The binder covers a mostly helical surface of a bacterial TIGR00153 family protein, where aspartates and glutamates lie beside a nonpolar patch and a few lysines. The binder itself is a 64-residue minibinder that meets this surface with two helices.

Target sequence: MRSILSMFAKSPFKPLVSHMEMVRSCVDHVHPLFSAQLKGQFDKVGEMSEKIVRLEHEADTIKSDIRNHLPQGIFLAVDRRDFLHLLSAQDDIADAVEDLAVLLRIKNLKTTEPMKEPLMELVDHVVNIAQKSCDLIHELNALLEASFGGMEAEKVEKGCHKLAELEWEADRKQFQFAKTLFAQGEELNSADLLLWNEVSKKLGGVADRSEQIGKVLRIFLAK

Starting binder sequence: GNQEQIEFFQAMLRTADAQLAAARAGGDPERAANLDRLVSLIEELIIFYKILRARERKLQGLPP

Co-folded model of the target and the binder:
């Protein structure tokens, strides 16, 4: 990885893009994690969870480096507080993915056949929201070059609204998963039902943190 | 927030413990086994949320 100081010299947003690339790596392990879970491959669930924890630690290290080396007073177009707010919002996605991974390690959680399709629809939708939030961060340099206006501002604004729409759809998919889950009462004991409900809530959390990227980016557009 | 989740699961734990004690006293071993699994999970969830609270407090500059 390049020095954080050298990244700031190239663009005020290059460090945020670098951090978000590590966050994307965490997000990209979510589908394989749940695929292993559905197949009952609990050793693989453990391996994927440990990988996510390591990637989250790497993202947290990048965030700390950015905070420790933040140039004083060079962000004429970008408020320091807004920059750090966006960095925090980015890191919250990695934290949410880590929490999800740790939660799946609490016990060897039973999955029933009827759960598989609704679960993976929810998982894939949440991953898509997180990936789209990463795509918006990659637009920051182009947005700066356009002075936060014109077609680039409109493109980013539409992307922010799309994240909100997708998060609303994630709520609907969580409801459908919940209906299937609580219909499994004859096959799942109370502990499995409770833990699956917590897993669903943490999946919703990943979607929520990803949508927050759009909310914070709109602060930049309002300038 | 995380403190509210801790309090929620601590309350749930008290109820589940009382039900487990009743199942053992009443000689219902299948119900007792199911409740024991639930109690163990609730204890793990309390630990999970305490870890999340500690992370939250560190970010705010507060003690764990």
């Amino acid at each position: 990885m390049r020095s954080i100081l050298s990244m700031f010299a190239k663009s005020p947003f290059k460090p945020l893009v670098s951090h978000m690339e590590m966050v994307r790596s965490c997000v990209d392990h979510v589908h394989p994690l749940f695929s292993a879970q559905l197949k009952g491959q609990f050793d693989k669930v453990g391996e994927m969870s440990e990988k996510i924890v390591r990637l989250e630690h790497e993202a947290d290290t990048i965030k700390s480096d950015i905070r420790n080396h933040l140039p004083q007073g060079i962000f004429l177009a970008v408020d320091r507080r807004d920059f750090l707010h966006l960095l925090s919002a980015q890191d919250d996605i990695a934290d949410a993915v880590e929490d999800l991974a740790v939660l799946l390690r609490i016990k060897n959680l039973k999955t029933t056949e009827p759960m598989k399709e609704p679960l993976m629809e929810l998982v894939d939708h949440v991953v898509n929201i997180a990936q789209k939030s990463c795509d918006l961060i990659h637009e920051l340099n182009a947005l700066l070059e356009a002075s936060f206006g014109g077609m680039e501002a409109e493109k980013v604004e539409k992307g922010c609204h799309k994240l909100a729409e997708l998060e609303w759809e994630a709520d609907r998919k969580q409801f459908q998963f919940a209906k299937t889950l609580f219909a499994q009462g004859e096959e799942l004991n109370s502990a499995d039902l409770l833990l699956w409900n917590e897993v669903s809530k943490k999946l919703g959390g990943v979607a929520d943190r990803s949508e927050q990227i759009g909310k914070v980016l709109r602060i930049f557009l309002a300038k | 927030g995380n403190q509210e989740q801790i309090e929620f699961f601590q309350a749930m734990l008290r109820t589940a413990d009382a039900q487990l004690a009743a199942a053992r006293a009443g000689g219902d071993p299948e119900r007792a086994a199911n409740l024991d699994r639930l109690v163990s999970l609730i204890e793990e969830l309390i630990i999970f949320y305490k870890i999340l609270r500690a992370r939250e407090r560190k970010l705010q500059g507060l003690p764990p």

Every structure and outcome here comes from computational prediction, and none is measured.

## Trial 1: Position 51

Problem: What does arginine in place of Ile51, on the binder's second helix, do to the starting design?

Solution: The variant is predicted to bind far more tightly. Isoleucine has no lasting contact with the target, whereas arginine forms salt bridges with target Glu98 and Asp99. Its length and positive charge probably suit these acidic neighbours. The swap is kept.

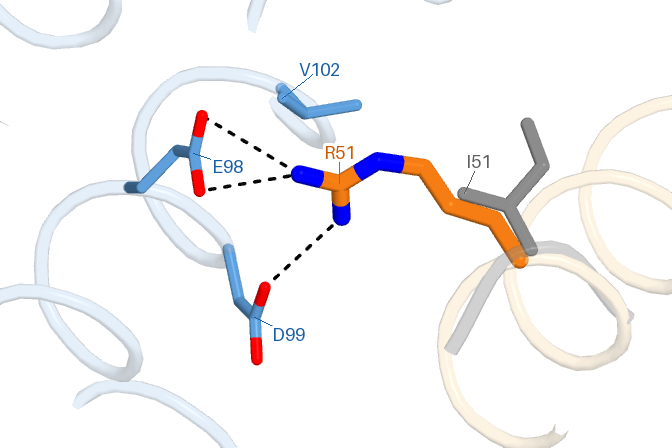
Arginine (orange) in place of binder Ile51 (gray), with target Glu98, Asp99 and Val102 (blue). In every panel, a dashed line is a polar contact in that particular model; the discussion ignores those that don't recur across predictions.

## Trial 2: Position 48

Problem: How does glutamine in place of Phe48, one turn earlier, compare with the best design so far?

Solution: Predicted binding is far weaker, so phenylalanine stays. Its ring rests against target Asp99, Val102, Leu103 and Lys202, and a smaller, polar side chain probably cannot replace that packing. The variant cannot be placed reliably on the target, leaving glutamine's contacts unknown.

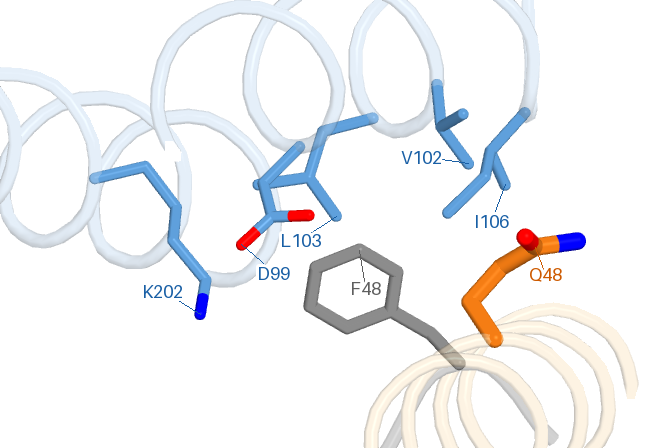
Glutamine in place of binder Phe48, with target Asp99, Val102, Leu103 and Lys202.

## Trial 3: Position 38

Problem: What follows from histidine in place of Leu38, earlier in the binder's second helix?

Solution: This design is predicted to bind more weakly and is set aside. Both side chains lie against target Ser190, so the contacts do not explain the difference.

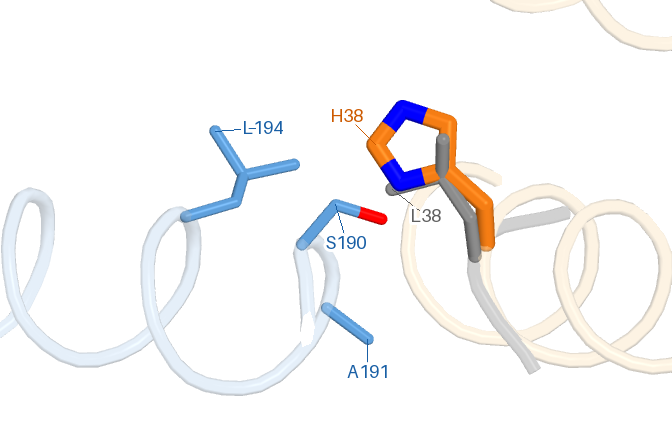
Histidine in place of binder Leu38, with target Ser190, Ala191 and Leu194.

## Trial 4: Position 59

Problem: Near the end of that helix, what is the effect of lysine in place of Leu59?

Solution: Much tighter binding is predicted, and the swap carries forward. Leucine only grazes target Lys63, while lysine forms salt bridges with target Asp92 and Asp95. These attractions apparently outweigh any repulsion from the nearby Lys63.

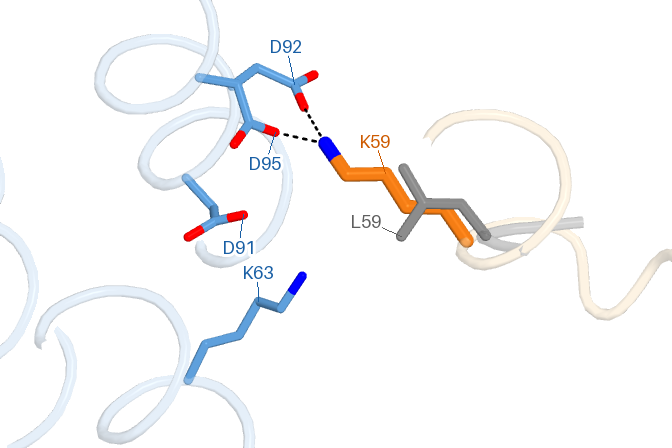
Lysine in place of binder Leu59, with target Lys63, Asp92 and Asp95.

## Trial 5: Position 55

Problem: How does the binder fare with asparagine in place of Arg55, between Arg51 and Lys59?

Solution: It is predicted to bind far more weakly. Arginine pairs with target Asp95, Glu98 and Asp99, while the short, neutral asparagine finds no consistent partner. Binder Lys59 also loses its bridge to target Asp92. Lost charge and reach are likely causes, and arginine remains.

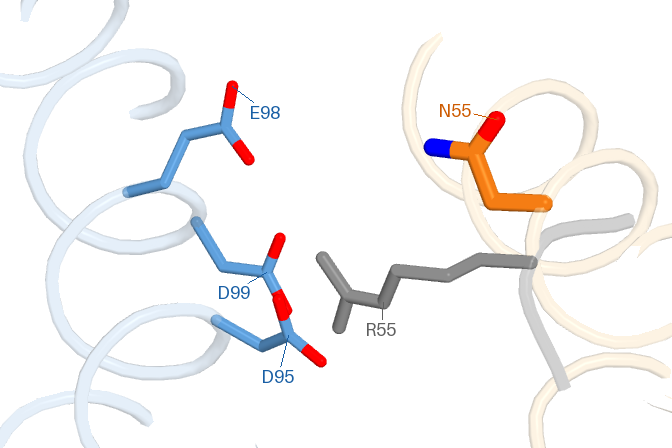
Asparagine in place of binder Arg55, with target Asp95, Glu98 and Asp99.

## Trial 6: Position 37

Problem: What happens with glutamate in place of Arg37, a charge reversal early in the binder's second helix?

Solution: The design is predicted to bind more tightly and becomes the best design so far. Arginine merely brushes target Asn189 and Ala191. Glutamate settles against target Lys107 and Ala191, forming a salt bridge with the lysine and a hydrogen bond with Asn189. These links to loop residues seem to outweigh the like charge of target Asp192 nearby.

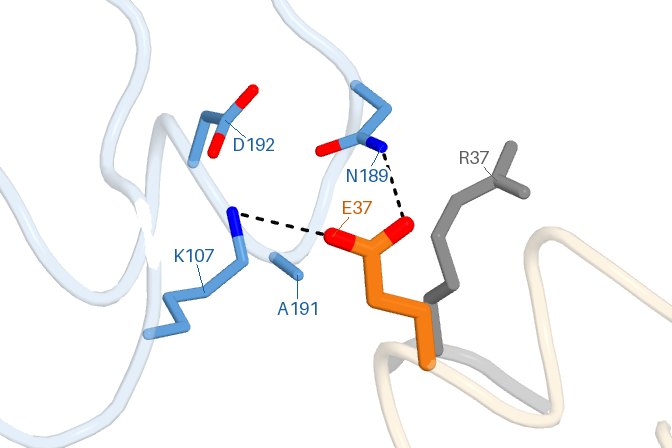
Glutamate in place of binder Arg37, with target Lys107, Asn189, Ala191 and Asp192.

## Trial 7: Position 41

Problem: One turn further along the binder, what does valine in place of Leu41 do?

Solution: Predicted binding is about the same, and leucine is retained. Leucine sits against target Ala191, Leu194 and Leu195, and the smaller valine against target Lys107 and Ala191. Binder Met12 and Leu38 pick up contact with Leu194, which may compensate.

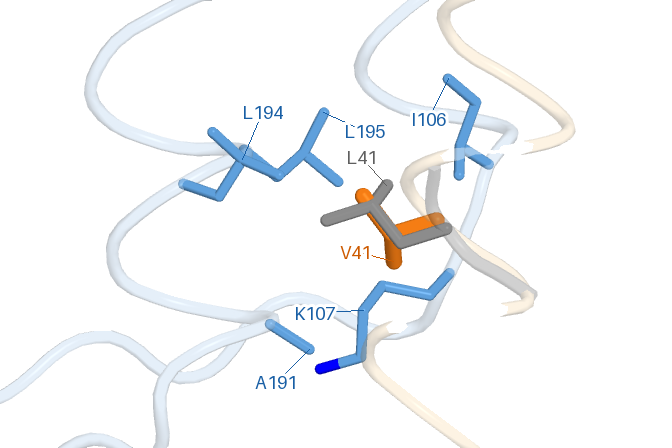
Valine in place of binder Leu41, with target Lys107, Ala191, Leu194 and Leu195.

## Trial 8: Position 9

Problem: On the binder's first helix, what comes of tyrosine in place of Phe9?

Solution: The variant is predicted to bind about as tightly, so phenylalanine stays. Either ring lies against target Leu194 and Glu198. Tyrosine's hydroxyl adds a hydrogen bond to Glu198, but binder Gln5 loses its own to target Lys201, and the changes may cancel.

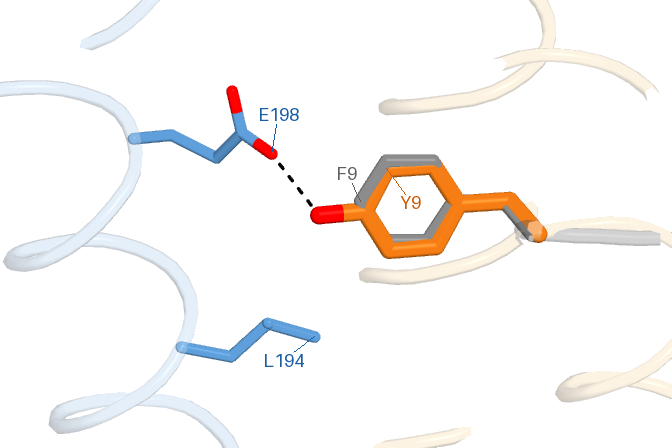
Tyrosine in place of binder Phe9, with target Leu194 and Glu198.

## Trial 9: Position 41 again

Problem: What is the effect of tryptophan in place of Leu41 on the binder's second helix?

Solution: The design is predicted to bind much more weakly, and the swap is dropped. Tryptophan still touches target Ala191 and Leu195 but trades Leu194 for Ile106. Since valine is tolerated, the large ring is probably too bulky to fit this nonpolar patch well.

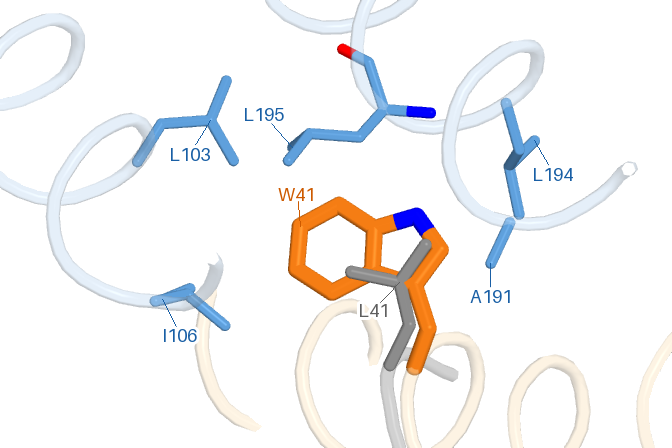
Tryptophan in place of binder Leu41, with target Ile106, Ala191, Leu194 and Leu195.

## Trial 10: Position 48 again

Problem: How does the binder respond to methionine in place of Phe48?

Solution: Weaker binding is predicted, and phenylalanine is kept. Of the ring's target partners, methionine retains only Leu103, and binder Arg51 loses its bridge to target Glu98. Methionine costs less than glutamine, suggesting that nonpolar character helps and that a broad ring fills the site better.

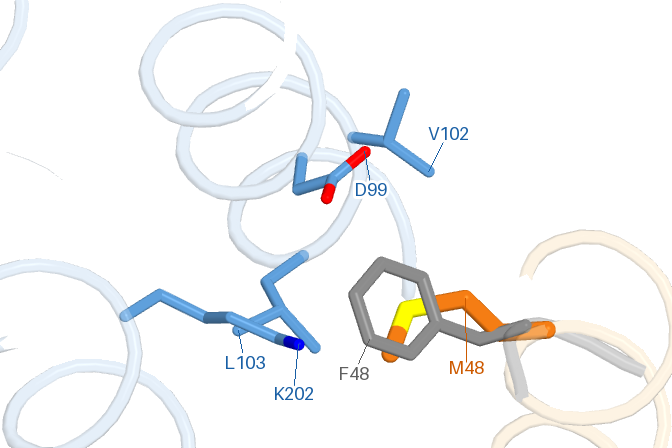
Methionine in place of binder Phe48, with target Asp99, Val102, Leu103 and Lys202.

## Trial 11: Position 49

Problem: At the next binder position, what does lysine in place of Tyr49 do?

Solution: This variant is predicted to bind more weakly, so tyrosine remains. Tyrosine lies against target Glu198 and Lys202 and hydrogen-bonds to the glutamate. Lysine makes a salt bridge with Glu198 but lacks that packing. Binder Phe48, Arg51 and Leu52 also lose their links to target Lys202, Glu98 and Asp99, respectively, so the ring may help seat its neighbours.

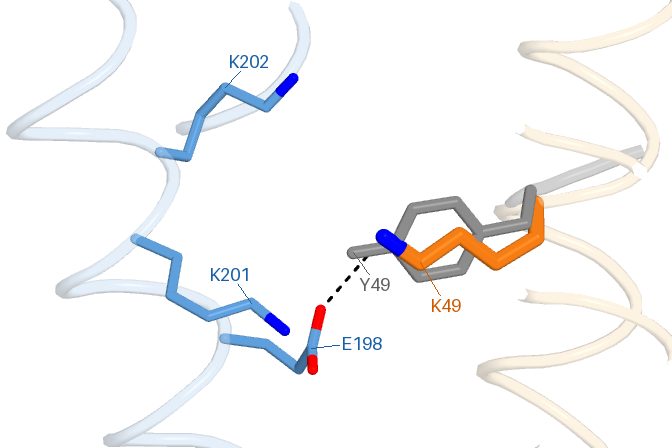
Lysine in place of binder Tyr49, with target Glu198, Lys201 and Lys202.

## Trial 12: Position 42

Problem: What follows from glutamate in place of Ile42, also on the binder's second helix?

Solution: Predicted binding hardly changes, and isoleucine stays. Both side chains only skim target Leu194, which probably explains why such different chemistry is tolerated.

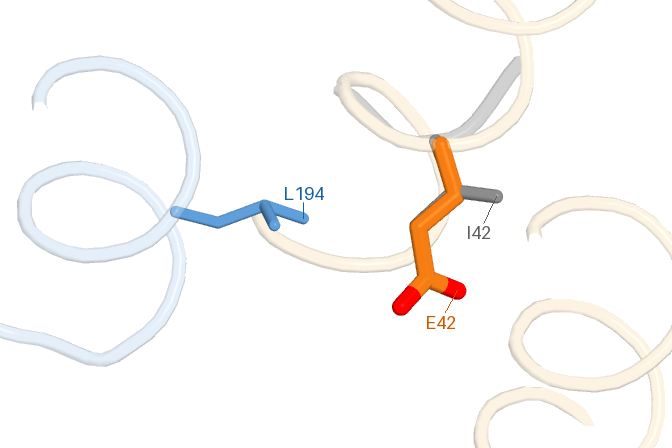
Glutamate in place of binder Ile42, with target Leu194.

## Trial 13: Position 5

Problem: Early in the binder's first helix, how does glutamate in place of Gln5 fare?

Solution: The two designs are predicted to bind about equally, and glutamine is retained. Its hydrogen bond to target Lys201 becomes a salt bridge with glutamate. However, the new charge sits near the similarly charged target Glu198, and binder Arg51 loses its bridge to target Glu98, plausibly offsetting the gain.

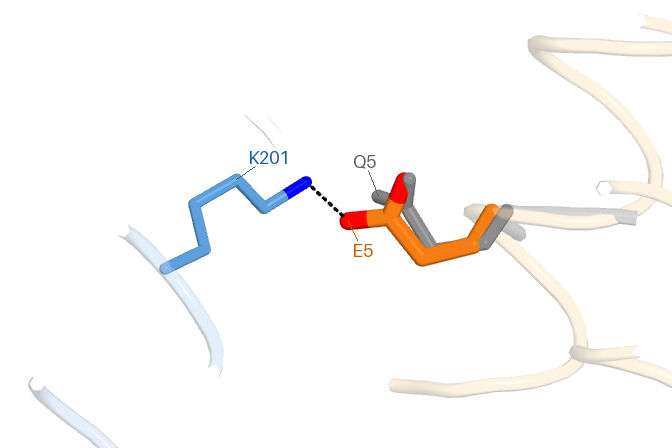
Glutamate in place of binder Gln5, with target Lys201.

## Trial 14: Position 55 again

Problem: Back on the binder's second helix, what happens with histidine in place of Arg55?

Solution: Far weaker binding is predicted, so arginine stays. In the best design so far it forms salt bridges with target Asp95 and Asp99, whereas histidine scarcely reaches Asp95. The bridge from binder Arg51 to target Glu98 also disappears. Shorter and mostly uncharged, histidine probably shares asparagine's limitations.

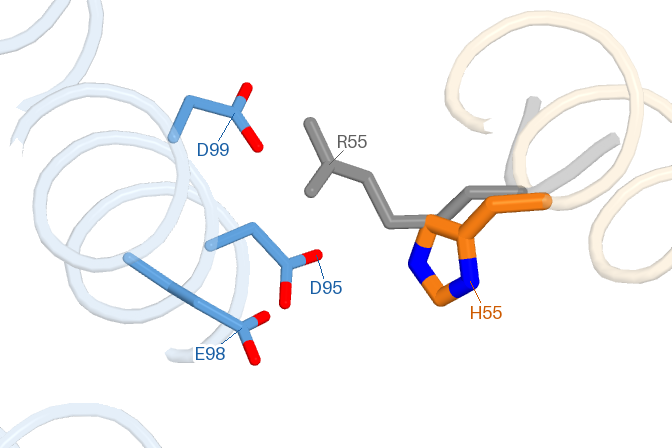
Histidine in place of binder Arg55, with target Asp95, Glu98 and Asp99.

## Trial 15: Position 45

Problem: In the middle of that helix, what does asparagine in place of Leu45 do?

Solution: The binder is predicted to bind far more weakly, and the swap is discarded. Leucine nestles against target Leu194 and Glu198. With asparagine, the binder sits differently on the target and the new side chain only brushes target Ile106. Leucine's nonpolar packing may therefore help hold the helix in position.

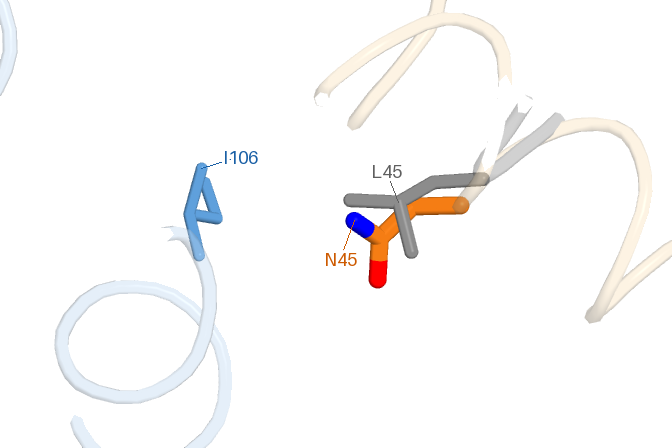
Asparagine in place of binder Leu45, with target Ile106 and the old binder overlaid on the new pose.

## What the predictions favor

The best design overall has glutamate in place of Arg37, arginine in place of Ile51 and lysine in place of Leu59. It is predicted to bind far more tightly than the start, with a confidently modelled interface.

Its sequence: GNQEQIEFFQAMLRTADAQLAAARAGGDPERAANLDELVSLIEELIIFYKRLRARERKKQGLPP

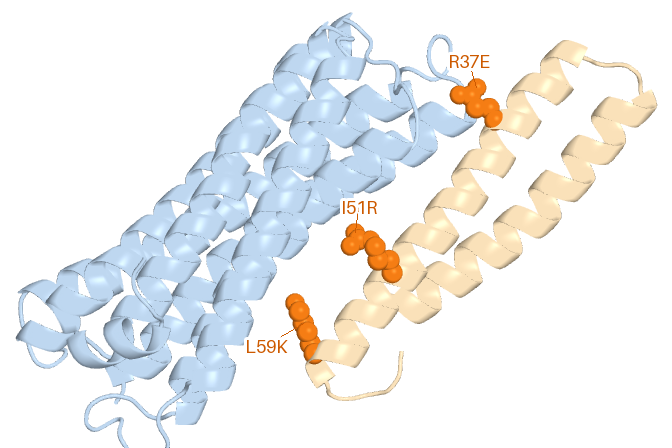
The whole final complex, with the target pale blue, the binder pale orange and the side chains that differ from the start as orange spheres.

The predictions favor a second helix with a well-packed centre and complementary charges on either side. Long, positive side chains at binder positions 51, 55 and 59 meet the target's acidic strip of Asp92, Asp95, Glu98 and Asp99, while binder Glu37 pairs with target Lys107. Between them, the binder does best with leucine at 38 and 45, a modest aliphatic side chain at 41, and aromatic rings at 48 and 49. Binder positions 5, 9 and 42 tolerate the single swap tried at each.

The changes to avoid in the binder, by these predictions, are short or neutral side chains at 55, polar ones at 45 and 48, a bulky ring at 41, histidine at 38, and giving up the ring at 48 or 49, even where a salt bridge is gained.